# Fitting a minibinder to a VapC toxin

How does a helical binder cover a surface where greasy side chains, exposed backbone and acidic residues lie side by side? Burying a polar group costs it its water, so chemistry must match as well as shape. The target is a bacterial VapC family toxin from a type II toxin-antitoxin system, and the binder has 91 residues.

Target: MAVYVADTHALVWYLAGSPLLGEAARRAFDEAVSGESRVIVAVISLAELVMMVEKGRSEVEIAAVMATLRAAPGFEIRPLTPEVALSIQSLIALRDIHDRLIVAEAIANNATLVTRDQSITSSGLVPIIW

Starting binder: DDDDDDDDSERRERGQKELMKMQMRFAKIFIKRAKRNGNKEAVQRLKDQIKPLKKAEKDFNEKEARKVIQEAIDLFYELRENGDFFRRRRR

Predicted starting complex, target first:
């Protein structure tokens, strides 16, 4: 069973049905909806989603979206642990704290990160899918 | 205040339409899984939910959309809680 961590934009594009989402990323998320894979949604990604909605950059109605997503068996909302948070001190190649936390979650779970972020991709820190 | 209400209403409509489209995509994925498991009742209930989702998205009314969105959520949770997505029905 494949394990993924979703970055915030990938998650938003999936929920919106956006063609901007990569095809391999879409397949990974579809598999999680059916319970054939796991997609970890780090709590930092939810906080970013809230900020995007507040700034008018996303049309998502958060509460109803989350209720719908939680019905899908392969999606898991993951709280930030002190261990994951402290592990970001080694990720100096990434300047953005959100990028560090998402990558740290992927490392901690032996997961593939769903992202097209160039700084993460070029870092070589985790497997990437798009 | 009234200008702000108009902007909020337009954002809510766009968000609710996107959510109904998301719910239809999820329902289609759930249908594929239910078919593989031989759960004909779940398949039919999911198909029956797609119809009001399509109608509410096409002929948008905010009150009806909220009702249909919640109906879809309730159905998805019921089917998951009862294991209907993932269990082969006994004959």
């Amino acid at each position: 069973m494949a394990v993924y961590v979703a970055d915030t934009h990938a998650l938003v594009w999936y929920l919106a049905g956006s063609p901007l989402l990569g095809e391999a990323a879409r397949r990974a998320f579809d598999e999680a909806v059916s319970g054939e894979s796991r997609v970890i949604v780090a709590v930092i990604s939810l906080a970013e989603l809230v900020m995007m909605v507040e700034k008018g950059r996303s049309e998502v109605e958060i509460a109803a979206v989350m209720a719908t997503l939680r019905a899908a068996p392969g999606f898991e909302i993951r709280p930030l642990t002190p261990e994951v948070a402290l592990s970001i001190q080694s990720l100096i190649a990434l300047r953005d704290i959100h990028d560090r936390l998402i990558v740290a979650e992927a490392i901690a779970n032996n997961a593939t990160l769903v992202t097209r972020d160039q700084s993460i991709t070029s870092s070589g820190l985790v497997p990437i899918i798009w | 205040d009234d200008d702000d209400d108009d902007d909020d209403s337009e954002r809510r409509e766009r968000g609710q339409k996107e959510l109904m489209k998301m719910q239809m995509r999820f329902a289609k994925i759930f249908i594929k899984r239910a078919k593989r498991n031989g759960n004909k009742e779940a398949v039919q209930r999911l198909k029956d939910q797609i119809k009001p989702l399509k109608k509410a998205e096409k002929d948008f009314n905010e009150k009806e959309a909220r009702k249909v969105i919640q109906e879809a959520i309730d159905l998805f949770y019921e089917l998951r809680e009862n294991g209907d997505f993932f269990r082969r029905r006994r004959r």

All structures and binding outcomes here are computed predictions, not measurements. Each step mutates the working design, the best binder so far, and every mutation refers to a binder residue.

## Helix 1, helix 3 and the tail

Problem: In helix 1, G15 grazes target E59 and E61, while R25 hydrogen-bonds to the backbone of target Y14 and L15. What does G15K+R25L do?

Solution: Computed binding goes down sharply, leaving no reliable pose. Leucine cannot make arginine's hydrogen bonds, and lysine may crowd position 15, but either could be responsible.

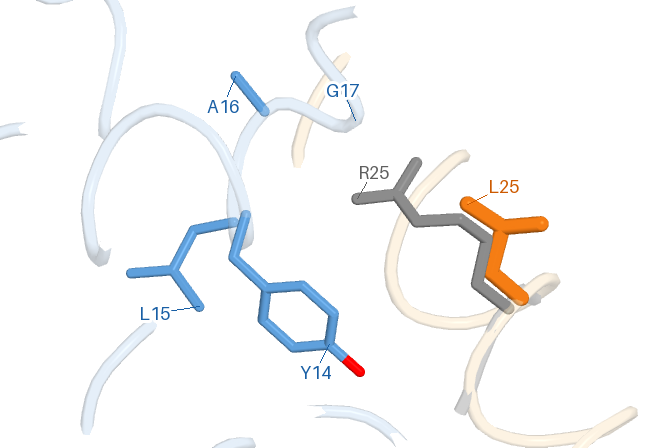
R25L, overlaid on the earlier pose, near target Y14, L15, A16 and G17, with the old side chain gray, the new one orange and target residues blue. Each close-up shows one of several predicted models, with close polar atoms joined by dashes; the text counts only contacts that most of the models share.

Problem: Y77 in helix 3 lies against target A67, R70 and A71 and hydrogen-bonds to A67's backbone. The tail's F86 touches target P73. How does Y77A+F86V fare?

Solution: Computed binding goes up, and this becomes the working design. A77 only brushes target A71 and V86 still meets P73, while binder F30 gains target A71 and binder R33 pairs with target E36. Less bulk may let the helices settle differently.

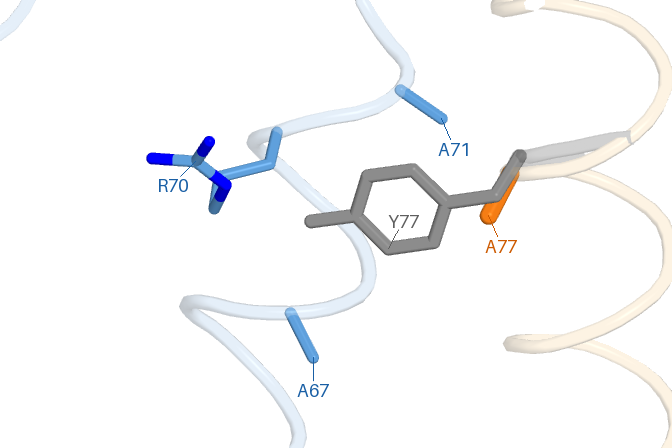
Y77A beside target A67, R70 and A71.

Problem: M22 in helix 1 rests on target L15, V65 and T68, and the tail's F85 skims target A71. What follows from M22E+F85H?

Solution: Computed binding drops steeply, and no pose can be trusted. A charge in methionine's largely nonpolar pocket is the likelier cause, though F85H may contribute.

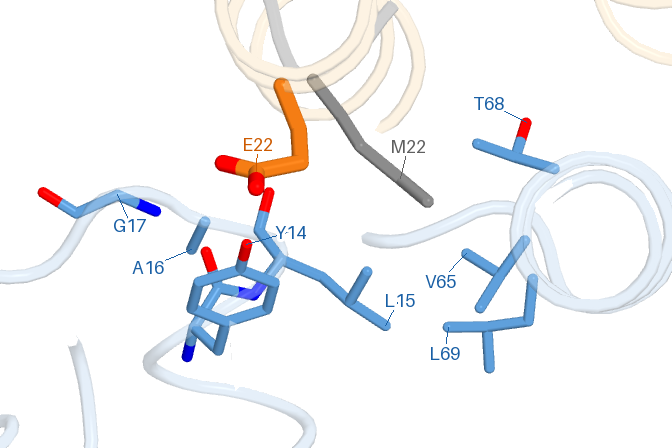
M22E among target L15, V65, T68 and L69.

Problem: R36 in helix 1 forms a salt bridge with target E36. Does R36K matter?

Solution: Computed binding holds about level, so R36 stays. Lysine hardly reaches the glutamate, suggesting that this bridge contributes little.

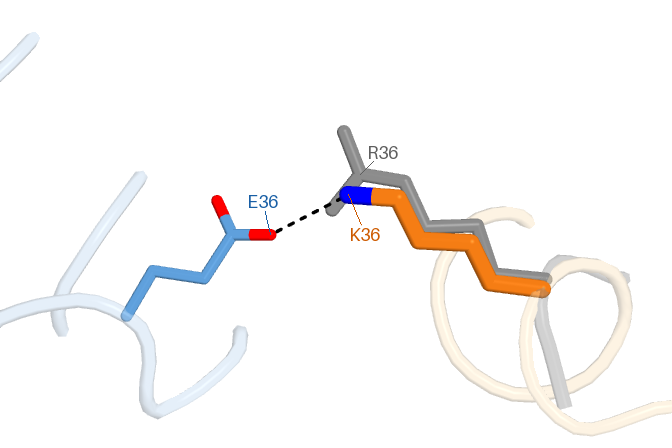
R36K beside target E36.

Problem: In helix 1, L19 covers target A64 and V65, next to M22 on target L15, V65 and T68. What about L19R+M22K?

Solution: Computed binding goes far down, with no dependable pose. Positive charge at 22 fares as poorly as negative did, which suggests a need for a nonpolar residue, although neither mutation comes alone.

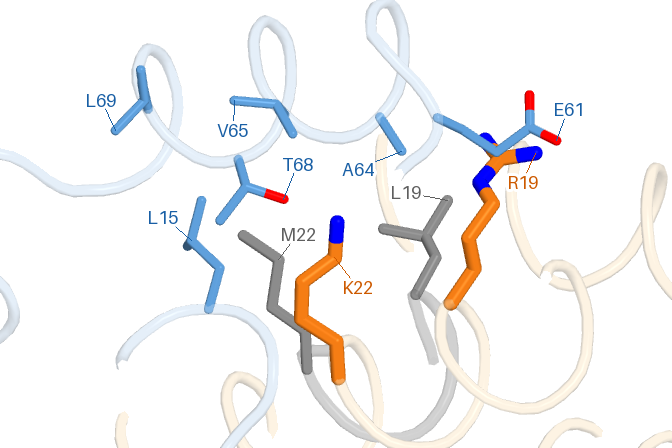
M22K and L19R near target L15, E61, A64 and V65.

## Around the target's A16 and T68

Problem: I73 in helix 3 sits on target A64 and A67. What does I73M change?

Solution: Computed binding goes down. Methionine keeps both partners, while binder F30 loses target A71 and binder R80 gains a backbone hydrogen bond. These contacts offer no clear explanation.

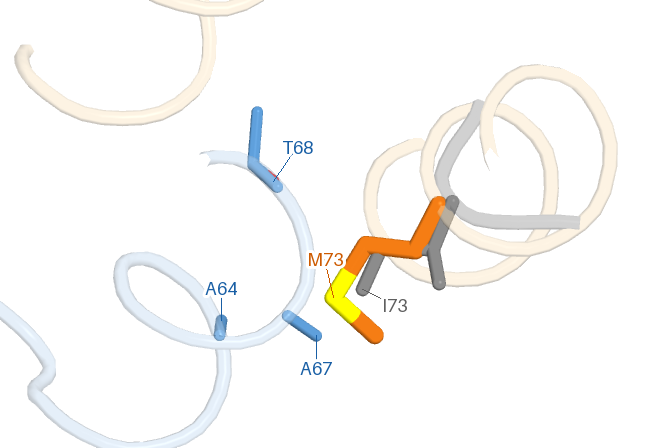
I73M near target A64, A67 and T68.

Problem: E18 in helix 1 makes only glancing contact with target A16. How does E18I compare?

Solution: Computed binding rises, and I18 joins the working design. Isoleucine nestles against A16, probably a better partner for its methyl group than a carboxylate is. Removing a negative charge near target E59 may also help.

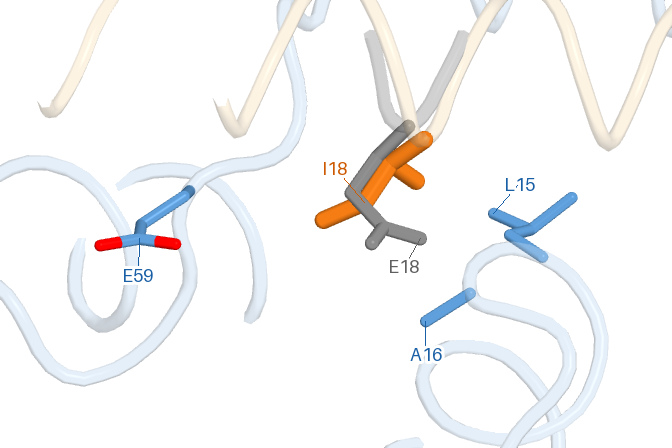
E18I near target L15, A16 and E59.

Problem: L19 lies on target A64 and V65, and F76 in helix 3 on target T68 and A71. What comes of L19F+F76Y?

Solution: A large fall in computed binding follows. F19 trades V65 for T68, and Y76 scarcely touches A71. Binder M22 and F26 lose target V65 and L69 respectively, so the added bulk may prop the interface open.

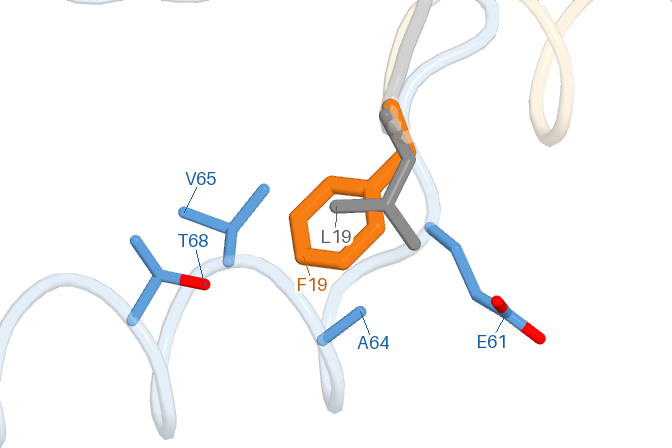
L19F near target E61, A64, V65 and T68.

Problem: In helix 1, Q23 hydrogen-bonds to target T68, and R25 to the backbone of target Y14 and L15. What is the effect of Q23E+R25K?

Solution: Computed binding declines. E23 keeps the bond to T68, but K25 merely leans on Y14. Arginine's several hydrogen-bond donors may suit that backbone better, though the new charge at 23 could also cost something.

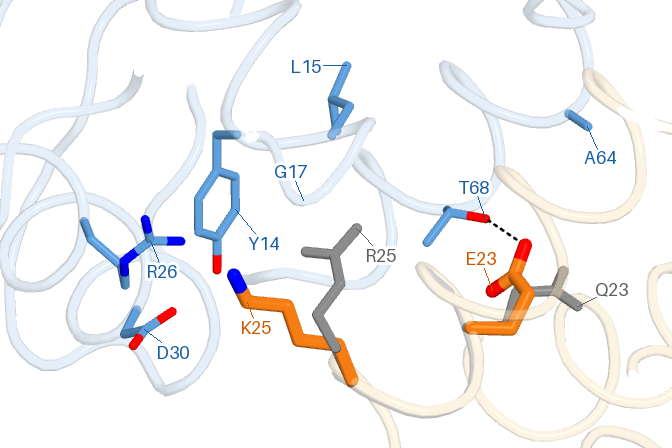
R25K and Q23E near target Y14, L15 and T68.

Problem: F76 spans target T68 and A71. What happens with F76N?

Solution: Computed binding goes down. Asparagine only grazes A71, binder I18 loses target A16, and binder L19 and M22 lose target V65. The phenyl ring seems to help seat the wider interface.

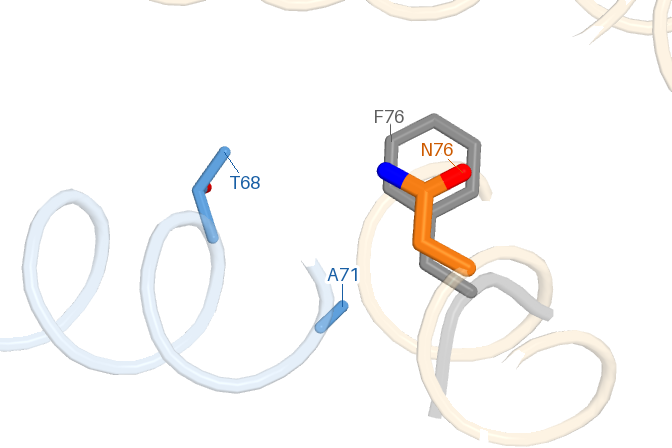
F76N beside target T68 and A71.

## The N-terminus and the aromatic contacts

Problem: D5, early in helix 1, has no lasting contact with the target. What does D5S do?

Solution: Computed binding is essentially unchanged, and D5 stays. Serine finds no steady partner either, probably because this position lies outside the interface.

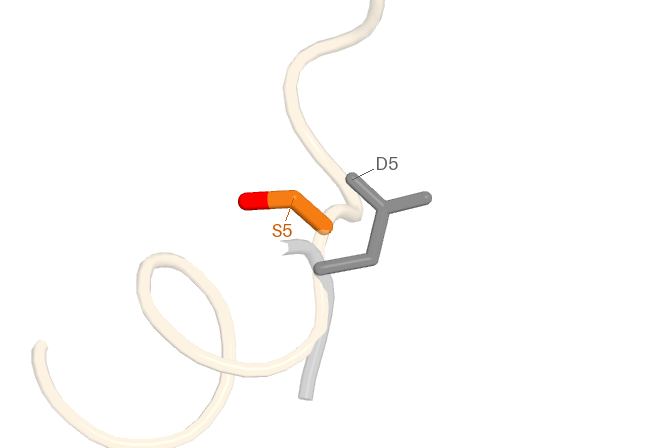
D5S, with no target residue close enough to draw.

Problem: In helix 1, F26 fits among target Y14, V33, T68 and L69, while R33 brushes target S34. How does F26Y+R33Q turn out?

Solution: Computed binding falls a long way. Q33 gains a hydrogen bond to S34's backbone, but Y26 loses Y14 and L69. The mostly hydrophobic pocket may have no good place for a hydroxyl.

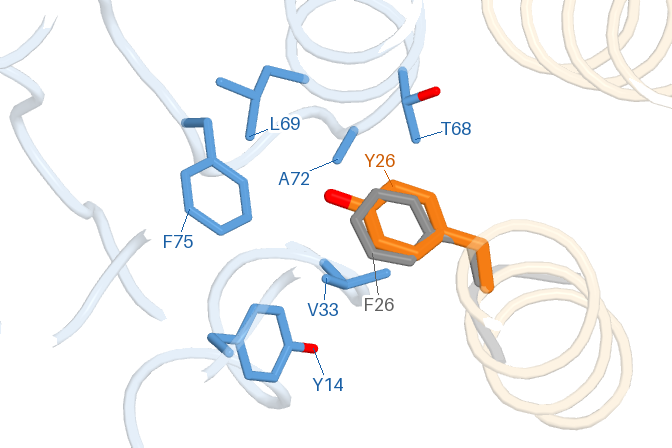
F26Y among target Y14, V33, T68 and L69.

Problem: G15 lies just within reach of target E59 and E61, and F30 in helix 1 covers target V33 and A71. What about G15Y+F30I?

Solution: Down goes computed binding, by a wide margin. Y15 meets E61 and I30 keeps only V33, while binder R14 loses its salt bridge to target E59. Bulk at 15 may displace the helix, or the missing ring at 30 may matter more.

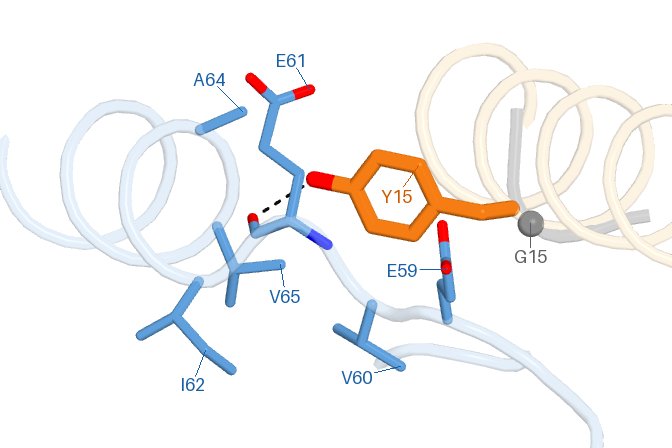
G15Y near target E59, V60 and E61.

Problem: In helix 3, I73 touches target A64 and A67, and F76 touches target T68 and A71. What does I73Y+F76L bring?

Solution: Computed binding goes down heavily. Y73 shifts to A67 and T68, and L76 barely reaches its partners. Every replacement at 76 loosens this contact, suggesting that phenylalanine fits it particularly well, though Y73 may share the blame.

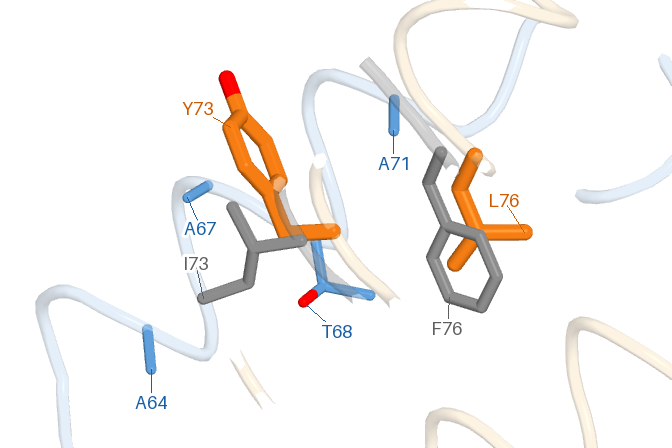
I73Y and F76L near target A64, A67, T68 and A71.

Problem: L19 rests on target A64 and V65, and F26 on target Y14, V33, T68 and L69. How does L19E+F26Y fare?

Solution: The result is much lower computed binding. E19 loses V65 and sits near target E61, where like charges probably repel. Y26 again loses L69, so both mutations are suspect.

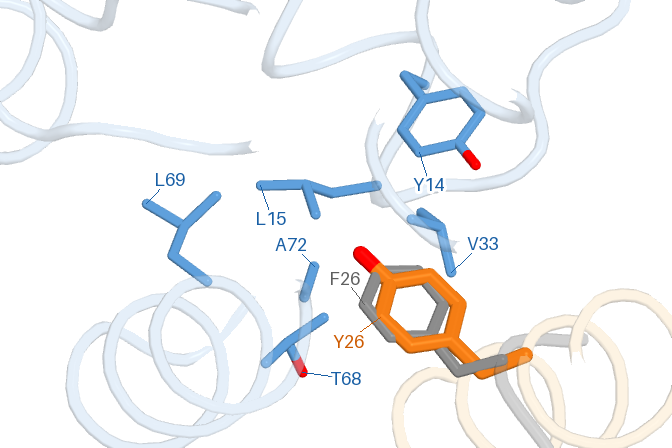
F26Y among target Y14, L15, V33, T68 and L69.

## The flanks of the interface

Problem: In helix 1, R11 skims target V53, G56 and E59, while L19 covers target A64 and V65. What follows from R11K+L19A?

Solution: Computed binding goes up, and both mutations enter the working design. K11 has no steady contact and A19 only light ones, yet binder I18 now reaches target E59 and V60, and binder M22 reaches target L69. A small residue at 19 may let the helix sit closer, though R11K's share is unknown.

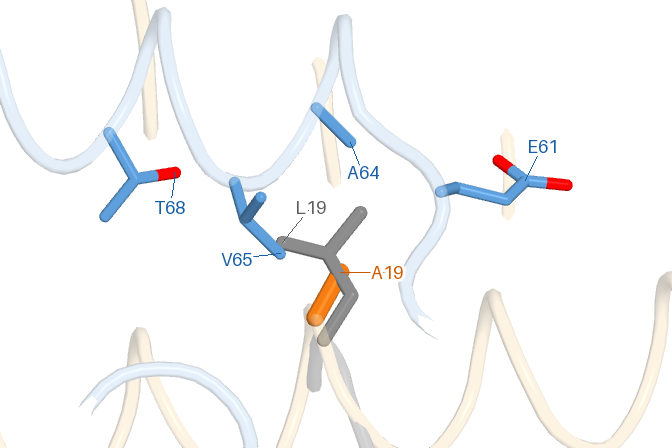
L19A near target E61, A64, V65 and T68.

Problem: R80 in helix 3 hydrogen-bonds to the backbone of target R70 and A72 and touches target A71. The tail's R87 has no regular partner. What does R80K+R87P do?

Solution: Computed binding barely moves, so the working design stands. K80 keeps R70 and A71, P87 stays clear, and binder R66 gains a salt bridge to target E61. The lost bond to A72 may be dispensable or offset.

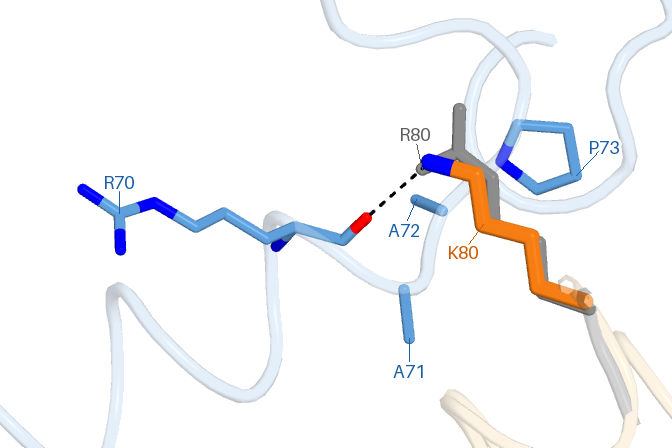
R80K near target R70, A71, A72 and P73.

## What the target wants

The best design carries R11K+E18I+L19A+Y77A+F86V. Its computed binding is far above that of the start, and its interface is predicted with confidence.

Final binder: DDDDDDDDSEKRERGQKIAMKMQMRFAKIFIKRAKRNGNKEAVQRLKDQIKPLKKAEKDFNEKEARKVIQEAIDLFAELRENGDFVRRRRR

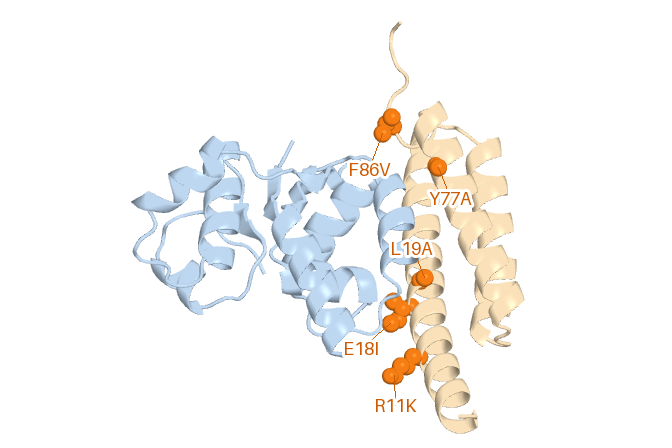
The final complex, with the target pale blue, the binder pale orange and side chains that differ from the start as orange spheres.

The predictions favor a nonpolar core, with binder M22, F26 and F30 covering target Y14, L15, V33, V65, T68, L69 and A71. Single mutations support isoleucine at binder positions 18 and 73 and phenylalanine at 76. Paired mutations suggest, less firmly, small residues at 15, 19 and 77, and arginine at 25 to reach the target's backbone.

Around that core, binder R14 pairs with target E59, Q23 bonds to target T68, and R80 holds the target backbone at R70 and A72. Lysine appears tolerable at binder positions 36 and 80. The predictions argue against charge at 19 or 22, a hydroxyl at 26, and bulk that could hold helix 1 away from the target.